Side-chain replacements in a minibinder against an archease domain protein

The target is an archease domain-containing protein from Candidatus Woesearchaeota.

Target sequence: MRADKIKTFEFLEHKADVRFRAYGKSLEEAFANCIRVFTELIEAEAKTSKASKARRAISVSGRDIRALLYCFLEEVLFLIDSEGFLPEKAEGLTITYLDEVKGKGNTSYALKAELIGKTAVIRSNPIKAVTYNQMEIHEGNPYYVEVVMDT

Starting binder sequence: MVEFTEEDVDAALSDEIKERIRQIYRVRRRARGMSREEAIEHLAQFVELQYWPIFQVYAVEVLGREGEEIDEESLRRGIIAFLRRLAAEEDQ

This is the structural model for those sequences.
Amino acid sequence: MRADKIKTFEFLEHKADVRFRAYGKSLEEAFANCIRVFTELIEAEAKTSKASKARRAISVSGRDIRALLYCFLEEVLFLIDSEGFLPEKAEGLTITYLDEVKGKGNTSYALKAELIGKTAVIRSNPIKAVTYNQMEIHEGNPYYVEVVMDT
Amino acid sequence: MVEFTEEDVDAALSDEIKERIRQIYRVRRRARGMSREEAIEHLAQFVELQYWPIFQVYAVEVLGREGEEIDEESLRRGIIAFLRRLAAEEDQ
């Protein structure tokens, strides 16, 4: 009916670091939309005259949703820095709640996704690290995640 | 609360996980240009969060402390001590 006006992401003011929100119609979509932030911030050139298409599997876990997002984003950053993989989107992103992990009362979350992107020469990556203690998760309409990254 | 020593952290982590941690350390040092101390600080948070279930399993199965909470301050200190040894080996 009406056009969907949900932003994929937006940068928020932060004097020393990068701060952003990524939006979605679900928690999974908000997580996936974080990928666009890396494409926006990182300068890259093809290894050859044409960029090589690539896929990378992601599998991470965390004790809560914030830890899960932290581990997801750090794995993405690792792939960029270690393999020259510049992601463009995430497909099939799932978050699974694991009710018991080795004993009563223990919980954790698992995330699986496939990153779609390009192999490239990274010219500039200003991102040093993802910051865990400033993460915010909003489960509502819309869903969003808010992240600070050290630069 | 369940306290972790450096020896507990070392015992809880498999050789495969330790090798992954070495790879991440090298990336932070070389690709991201972090000092040793910066890399250790950031990696300690990553290890605690990513491998939390492994430390929970160790607390129950090895230390016999089912139902008790992990003392996060001691775990972090143990992880940092483990990482300092790892960093010294990698930076030789």

All structures and binding outcomes described here are computed predictions, and none has been measured.

The first variant is R32H+W52D+Q56V. In the starting design, our baseline, binder Arg32 forms salt bridges with target Glu74 and Asp81, lies against Leu77 and Lys128, and hydrogen-bonds to the Lys128 backbone. Binder Trp52 and Gln56 rest on target Arg63 and Asn106, respectively. The variant's predicted grip on the target neither tightens nor loosens. His32 hydrogen-bonds to target Asp81 and the Ile127 backbone, Asp52 pairs with target Arg63, and Val56 only grazes target Asn106. The new polar contacts may offset the loss of the arginine's salt bridges. The baseline stays.

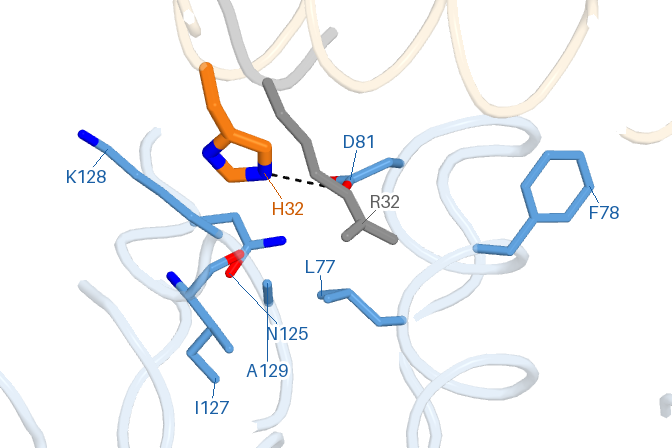
R32H, with the old side chain in gray, the new one in orange, and target residues including Asp81, Ile127 and Lys128 in blue. The close-ups each come from a single predicted structure, whose polar contacts are dashed; the text counts only contacts that most of the models share.

In Q45P+Q50T+E61Q, all the replacements fall in binder helix 3. Gln45 lies against target Tyr132 and Gln50 against target Cys71, while Glu61 has no stable partner. Put simply, the combination is predicted to make this binder stick less tightly. Pro45 and Thr50 scarcely reach the target, and binder Leu49 loses target Ala67. Proline lacks the backbone hydrogen that a helix needs and may distort this one, but its effect is not isolated. The variant is dropped.

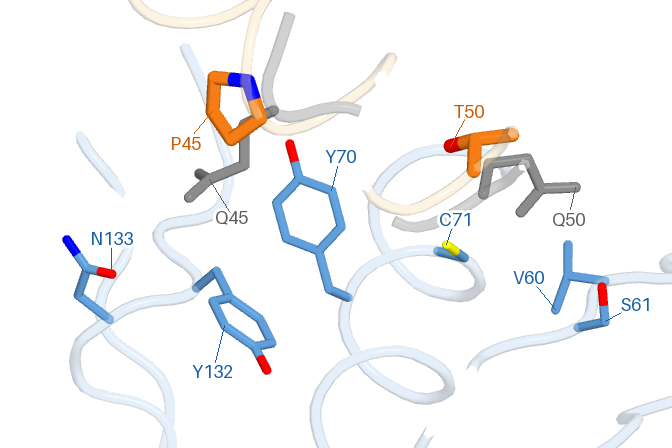
Q50T and Q45P, with target residues including Tyr70, Cys71 and Tyr132.

L49N replaces a helix 3 leucine nestled among target Ala67, Tyr70 and Tyr132. In the model, it renders the binder neither more nor less potent at binding. Asn49 still touches target Ala67 and hydrogen-bonds to Tyr132, but leaves Tyr70, and binder Gln50 loses target Cys71. The hydrogen bond plausibly makes up for the lost packing. The baseline keeps Leu49.

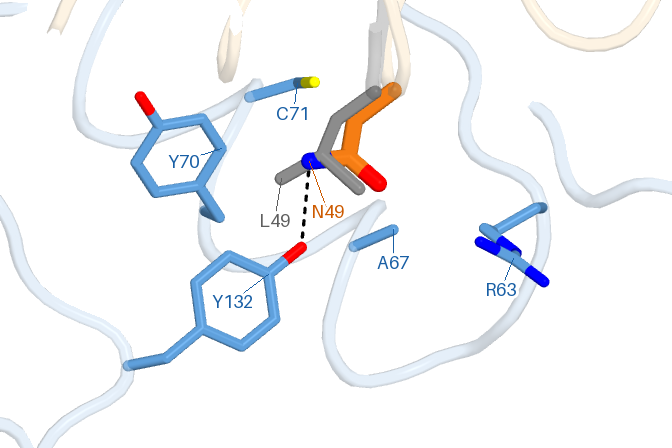
L49N beside target Ala67, Tyr70 and Tyr132.

R32E+V57I+E61H reverses the charge of the helix 2 arginine that pairs with target Glu74 and Asp81. It also changes binder Val57 and Glu61, neither of which holds a steady contact. Introducing these replacements is expected to lower binding. Glu32 merely brushes target Lys128, binder Ala31 loses target Asp81, and binder Glu38 loses its salt bridge to target Lys128. An acid facing other acids is the likeliest cause, although the other replacements could contribute. None is kept.

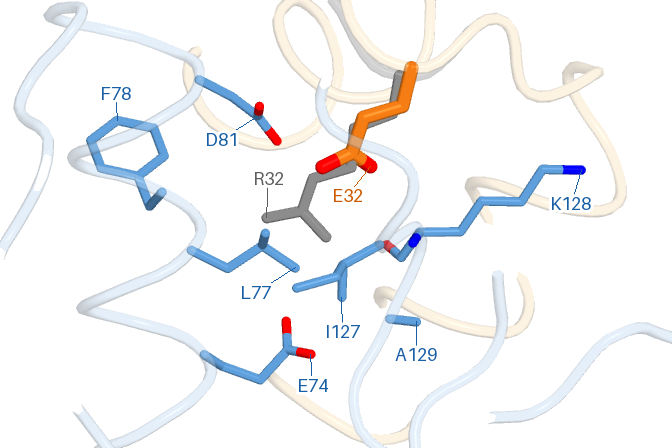
R32E, with target residues including Glu74, Asp81 and Lys128.

R32M changes that arginine alone, putting a long, uncharged side chain near target Glu74 and Asp81. The modelled grip on the target loosens, so Arg32 stays. Met32 still lies against target Lys128, but the salt bridges, the backbone hydrogen bond and the Leu77 contact are gone. This site seems to need polar partners for its acids and backbone, which would also explain why histidine, a hydrogen-bond donor, is tolerated in the first variant.

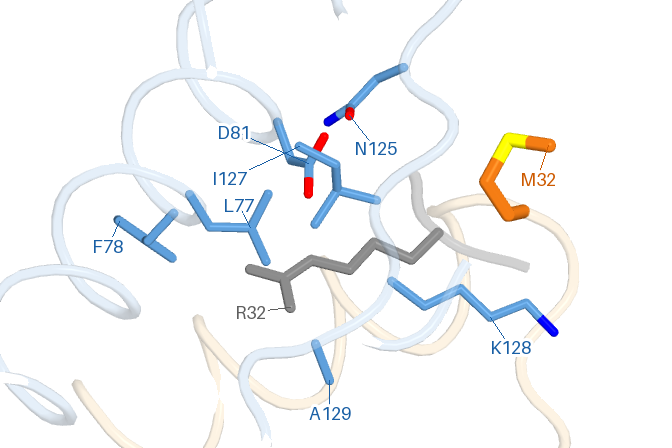
R32M near target Leu77, Asp81 and Lys128.

P53Y replaces a proline in binder helix 3 that only skims target Ser61 and Ser108. Put simply, P53Y makes this binder stick more tightly in the prediction. Tyr53 packs against target loop residues Leu98, Val101 and Ser108. Binder Val57 and Val60 now reach target Val101, and binder Leu49 reaches target Arg63, although binder Gln50 leaves target Cys71. The large ring probably covers surface that proline leaves open, and removing proline may also help the helix. This variant becomes the baseline.

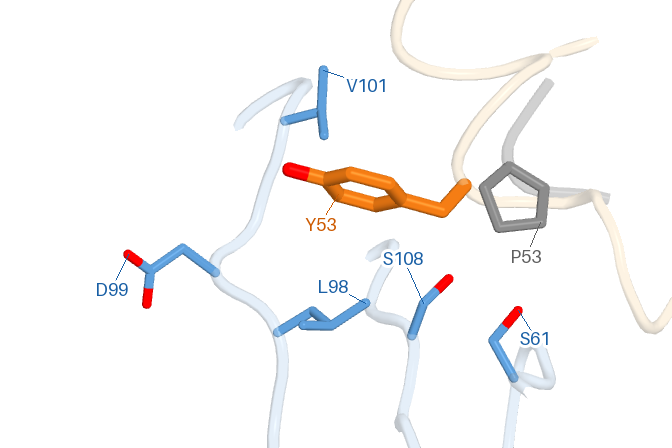
P53Y, with target residues including Leu98, Val101 and Ser108.

E38M+E48V+E68K replaces three binder glutamates. In helix 3, Glu38 pairs with target Lys128 and Glu48 now only grazes target Arg63, while Glu68 sits in a loop without a steady contact. The combination renders the binder neither more nor less potent in computed binding. Met38 gives up the salt bridge, Val48 remains marginal, and Lys68 finds no partner. The charge pair with target Lys128 therefore looks dispensable. The baseline is unchanged.

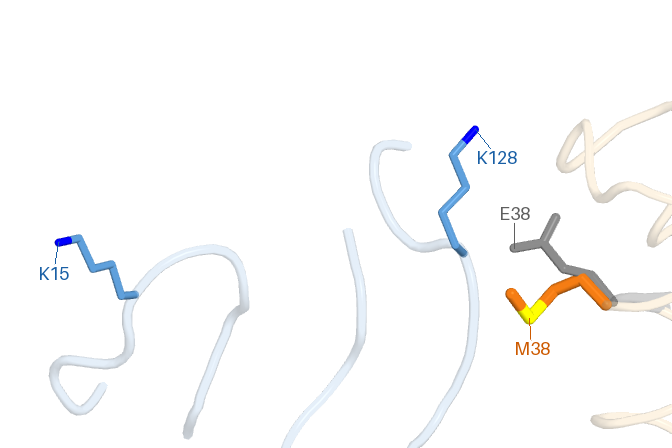
E38M, with target Lys15 and Lys128.

R28K+Q45M+I70V alters binder Arg28, which pairs with target Glu74 from helix 2, binder Gln45, which lies on target Tyr70 and Tyr132, and binder Ile70, a loop residue with no stable contact. Introducing them is predicted to leave binding intact. Lys28 preserves the salt bridge and Met45 covers the same tyrosines, suggesting that charge at one site and reach at the other are enough. The variant is not carried forward.

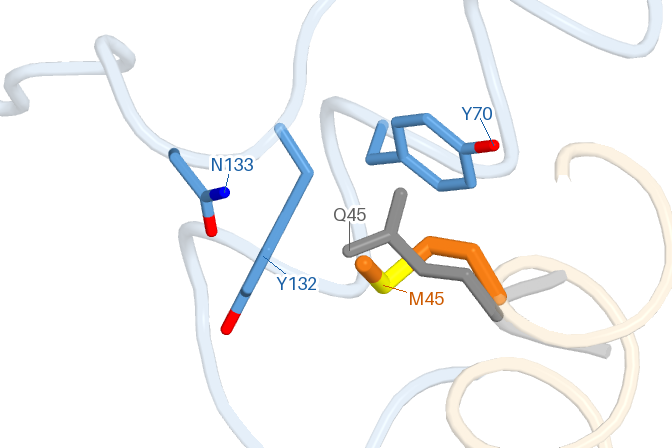
Q45M beside target Tyr70, Tyr132 and Asn133.

Next comes V27T+Q45L+L49D. Binder Val27, in helix 2, touches target Phe78, Asp81 and Ser82. Binder Gln45 and Leu49 share target Tyr70 and Tyr132, and the leucine also meets target Arg63 and Ala67. The computed grip neither tightens nor loosens. Thr27 loses target Ser82, Leu45 stays on the tyrosines, and Asp49 forms a salt bridge with target Arg63 and a hydrogen bond with Tyr132. As with asparagine, position 49 appears to trade packing for polar contacts evenly. The baseline stands.

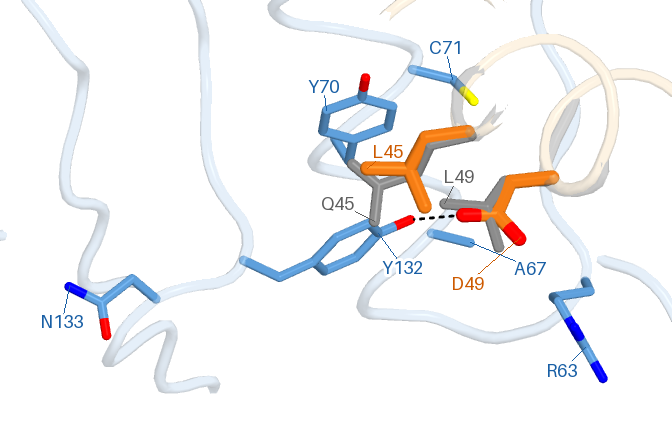
L49D and Q45L, with target residues including Arg63, Tyr70 and Tyr132.

E38A+Q45N+E72Q changes binder Glu38, the partner of target Lys128, binder Gln45 on the target tyrosines, and binder Glu72, which pairs with target Arg63 from helix 4. Put simply, this binder is expected to stick less tightly. The salt bridges disappear, Asn45 hardly reaches target Tyr70, and binder Met34 leaves target Lys128. Since an earlier variant tolerates losing Glu38, the shorter side chain at 45 or the missing charge at 72 is the likelier cause, but they cannot be separated. The variant is set aside.

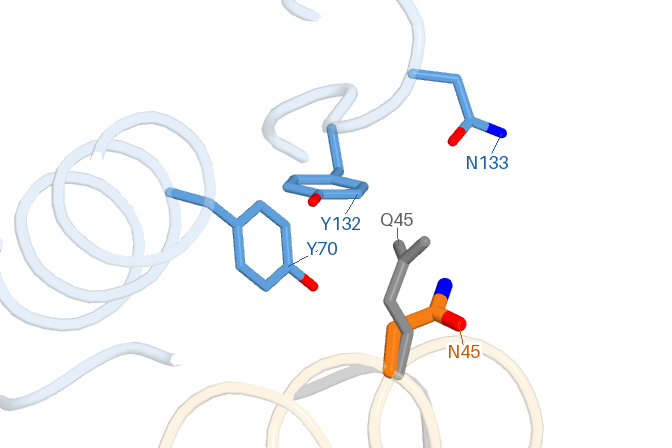
Q45N near target Tyr70, Tyr132 and Asn133.

R20D+I24A+F46L spans binder helices 2 and 3. Arg20 pairs with target Glu75 and, like binder Ile24, leans on target Phe78. Binder Phe46 lies across target Tyr70, Cys71 and Glu74. The replacements leave the binder's predicted potency about where it was. Asp20 has no steady contact and Ala24 scarcely meets target Phe78, while Leu46 keeps the phenylalanine's partners and binder Gln50 shifts from target Val60 and Ser61 to Cys71. The contacts do not explain why the losses cost so little. The baseline remains the P53Y design.

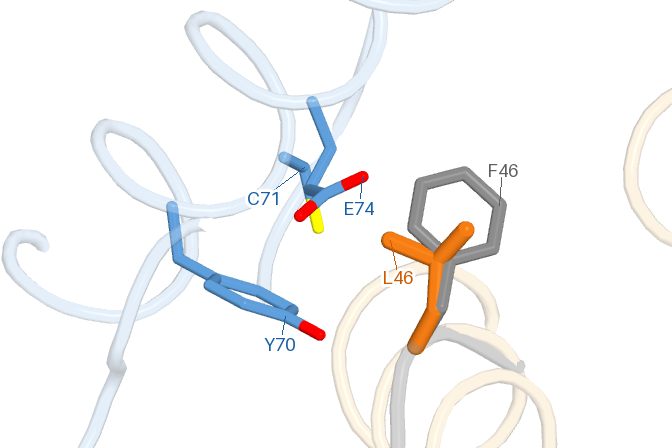
F46L beside target Tyr70, Cys71 and Glu74.

R20K+F46L+V57A revisits binder Arg20, on target Glu75 and Phe78, and binder Phe46, on target Tyr70, Cys71 and Glu74. It also trims binder Val57, which touches target Val101. Introducing this set is predicted to raise binding. Lys20 keeps the arginine's partners, Leu46 holds target Tyr70 and Cys71, and Ala57 loses contact. Elsewhere, binder Gln50 gains target Cys71, binder Tyr53 moves from target Ser108 to Ser61, and binder Glu61 meets target Lys102. Smaller side chains may let helix 3 settle differently, but no single replacement can take the credit. All three enter the baseline.

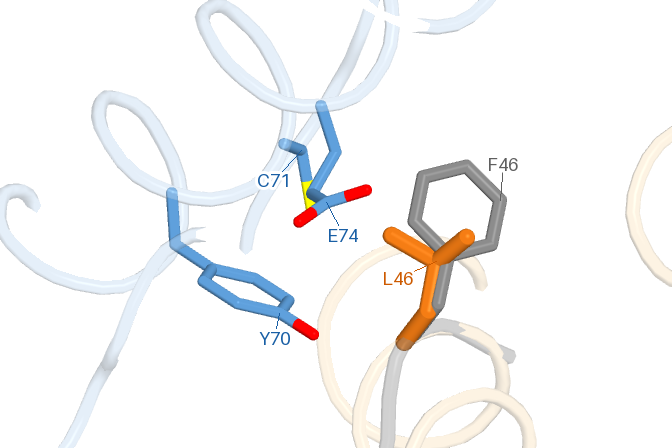
F46L in this variant, with target Tyr70, Cys71 and Glu74.

R28Y puts an aromatic ring in place of the helix 2 arginine paired with target Glu74. The predicted grip is neither tighter nor looser. Tyr28 hydrogen-bonds to the same glutamate, while binder Glu61 loses its packing and salt bridge with target Lys102. Arginine, lysine and tyrosine can all donate a hydrogen bond, so a donor may suffice here even without a charge. The baseline keeps Arg28.

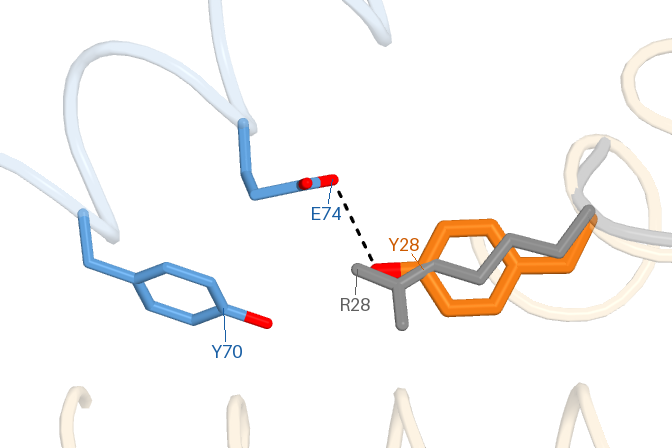
R28Y, with target Tyr70 and Glu74.

V60F enlarges a helix 3 valine that just brushes target Lys102. Put simply, the modelled binder sticks as before. Phe60 lies against target Lys104, but binder Glu61 lets go of target Lys102, so one loop contact may simply replace another. The replacement is not kept.

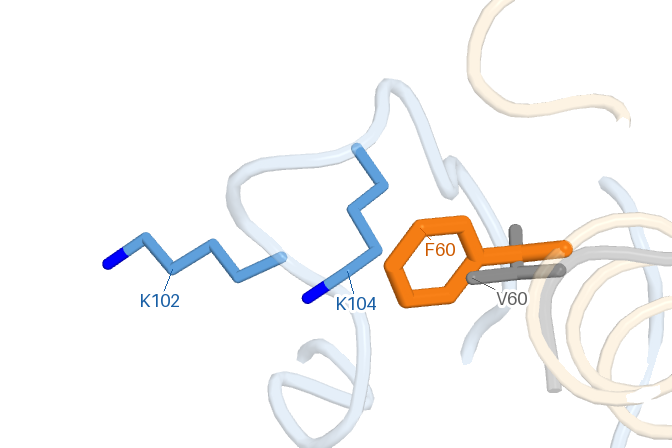
V60F near target Lys102 and Lys104.

A87L changes an alanine in binder helix 4 that has no steady contact with the target. It renders the binder neither more nor less potent in predicted binding. Leu87 finds no partner either, presumably because it lies too far from the interface, and the baseline keeps alanine.

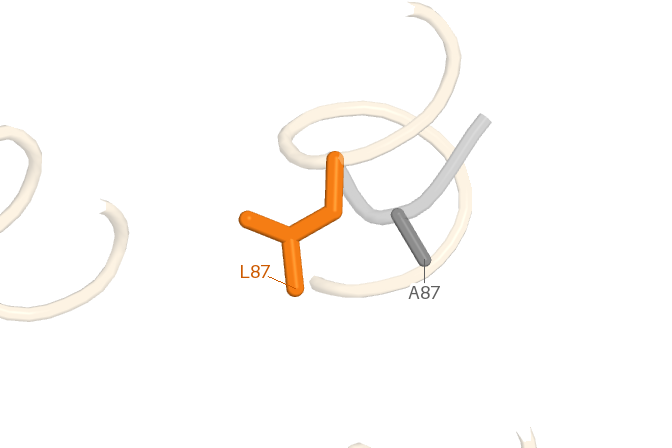
A87L, with no target residue close enough to be drawn.

The best design overall carries R20K+F46L+P53Y+V57A. Its predicted binding is far better than that of the starting design, and its interface is modelled with confidence.

Final binder sequence: MVEFTEEDVDAALSDEIKEKIRQIYRVRRRARGMSREEAIEHLAQLVELQYWYIFQAYAVEVLGREGEEIDEESLRRGIIAFLRRLAAEEDQ

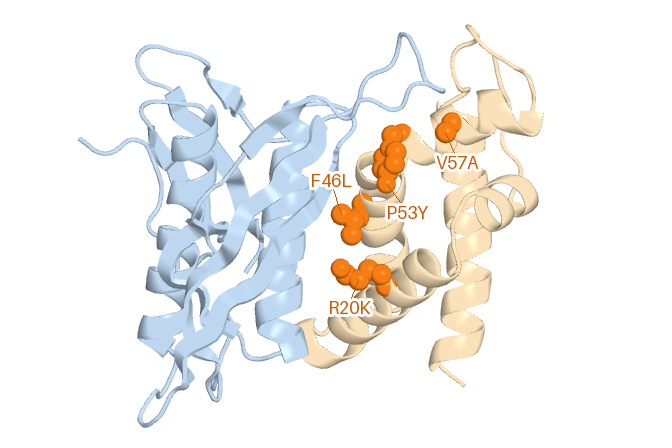
The whole final complex, with the target in pale blue, the binder in pale orange, and side chains that differ from the start as orange spheres.

The predictions favor an interface carried by binder helices 2 and 3. On helix 2, they favor arginine at 32, facing target Glu74 and Asp81, and a hydrogen-bond donor at 28. Binder Lys20, Gln23, Ile24 and Val27 surround target Phe78, although positions 20 and 24 appear forgiving.

On helix 3, the clearest preference is tyrosine over proline at 53, against target Leu98. Leucine at 46 and alanine at 57 are favored as a set with lysine at 20. Position 45 accepts glutamine, methionine or leucine, all of which reach the target tyrosines, and position 49 takes either leucine or a polar group that bonds to target Tyr132. The best design also retains Gln50 against target Ser61 and Cys71, and Glu72 of helix 4 opposite target Arg63.

The predictions argue against methionine at 32. With less certainty, because these replacements come in groups, they also disfavor an acid at 32, proline or asparagine at 45, threonine at 50, and loss of the charge at 72.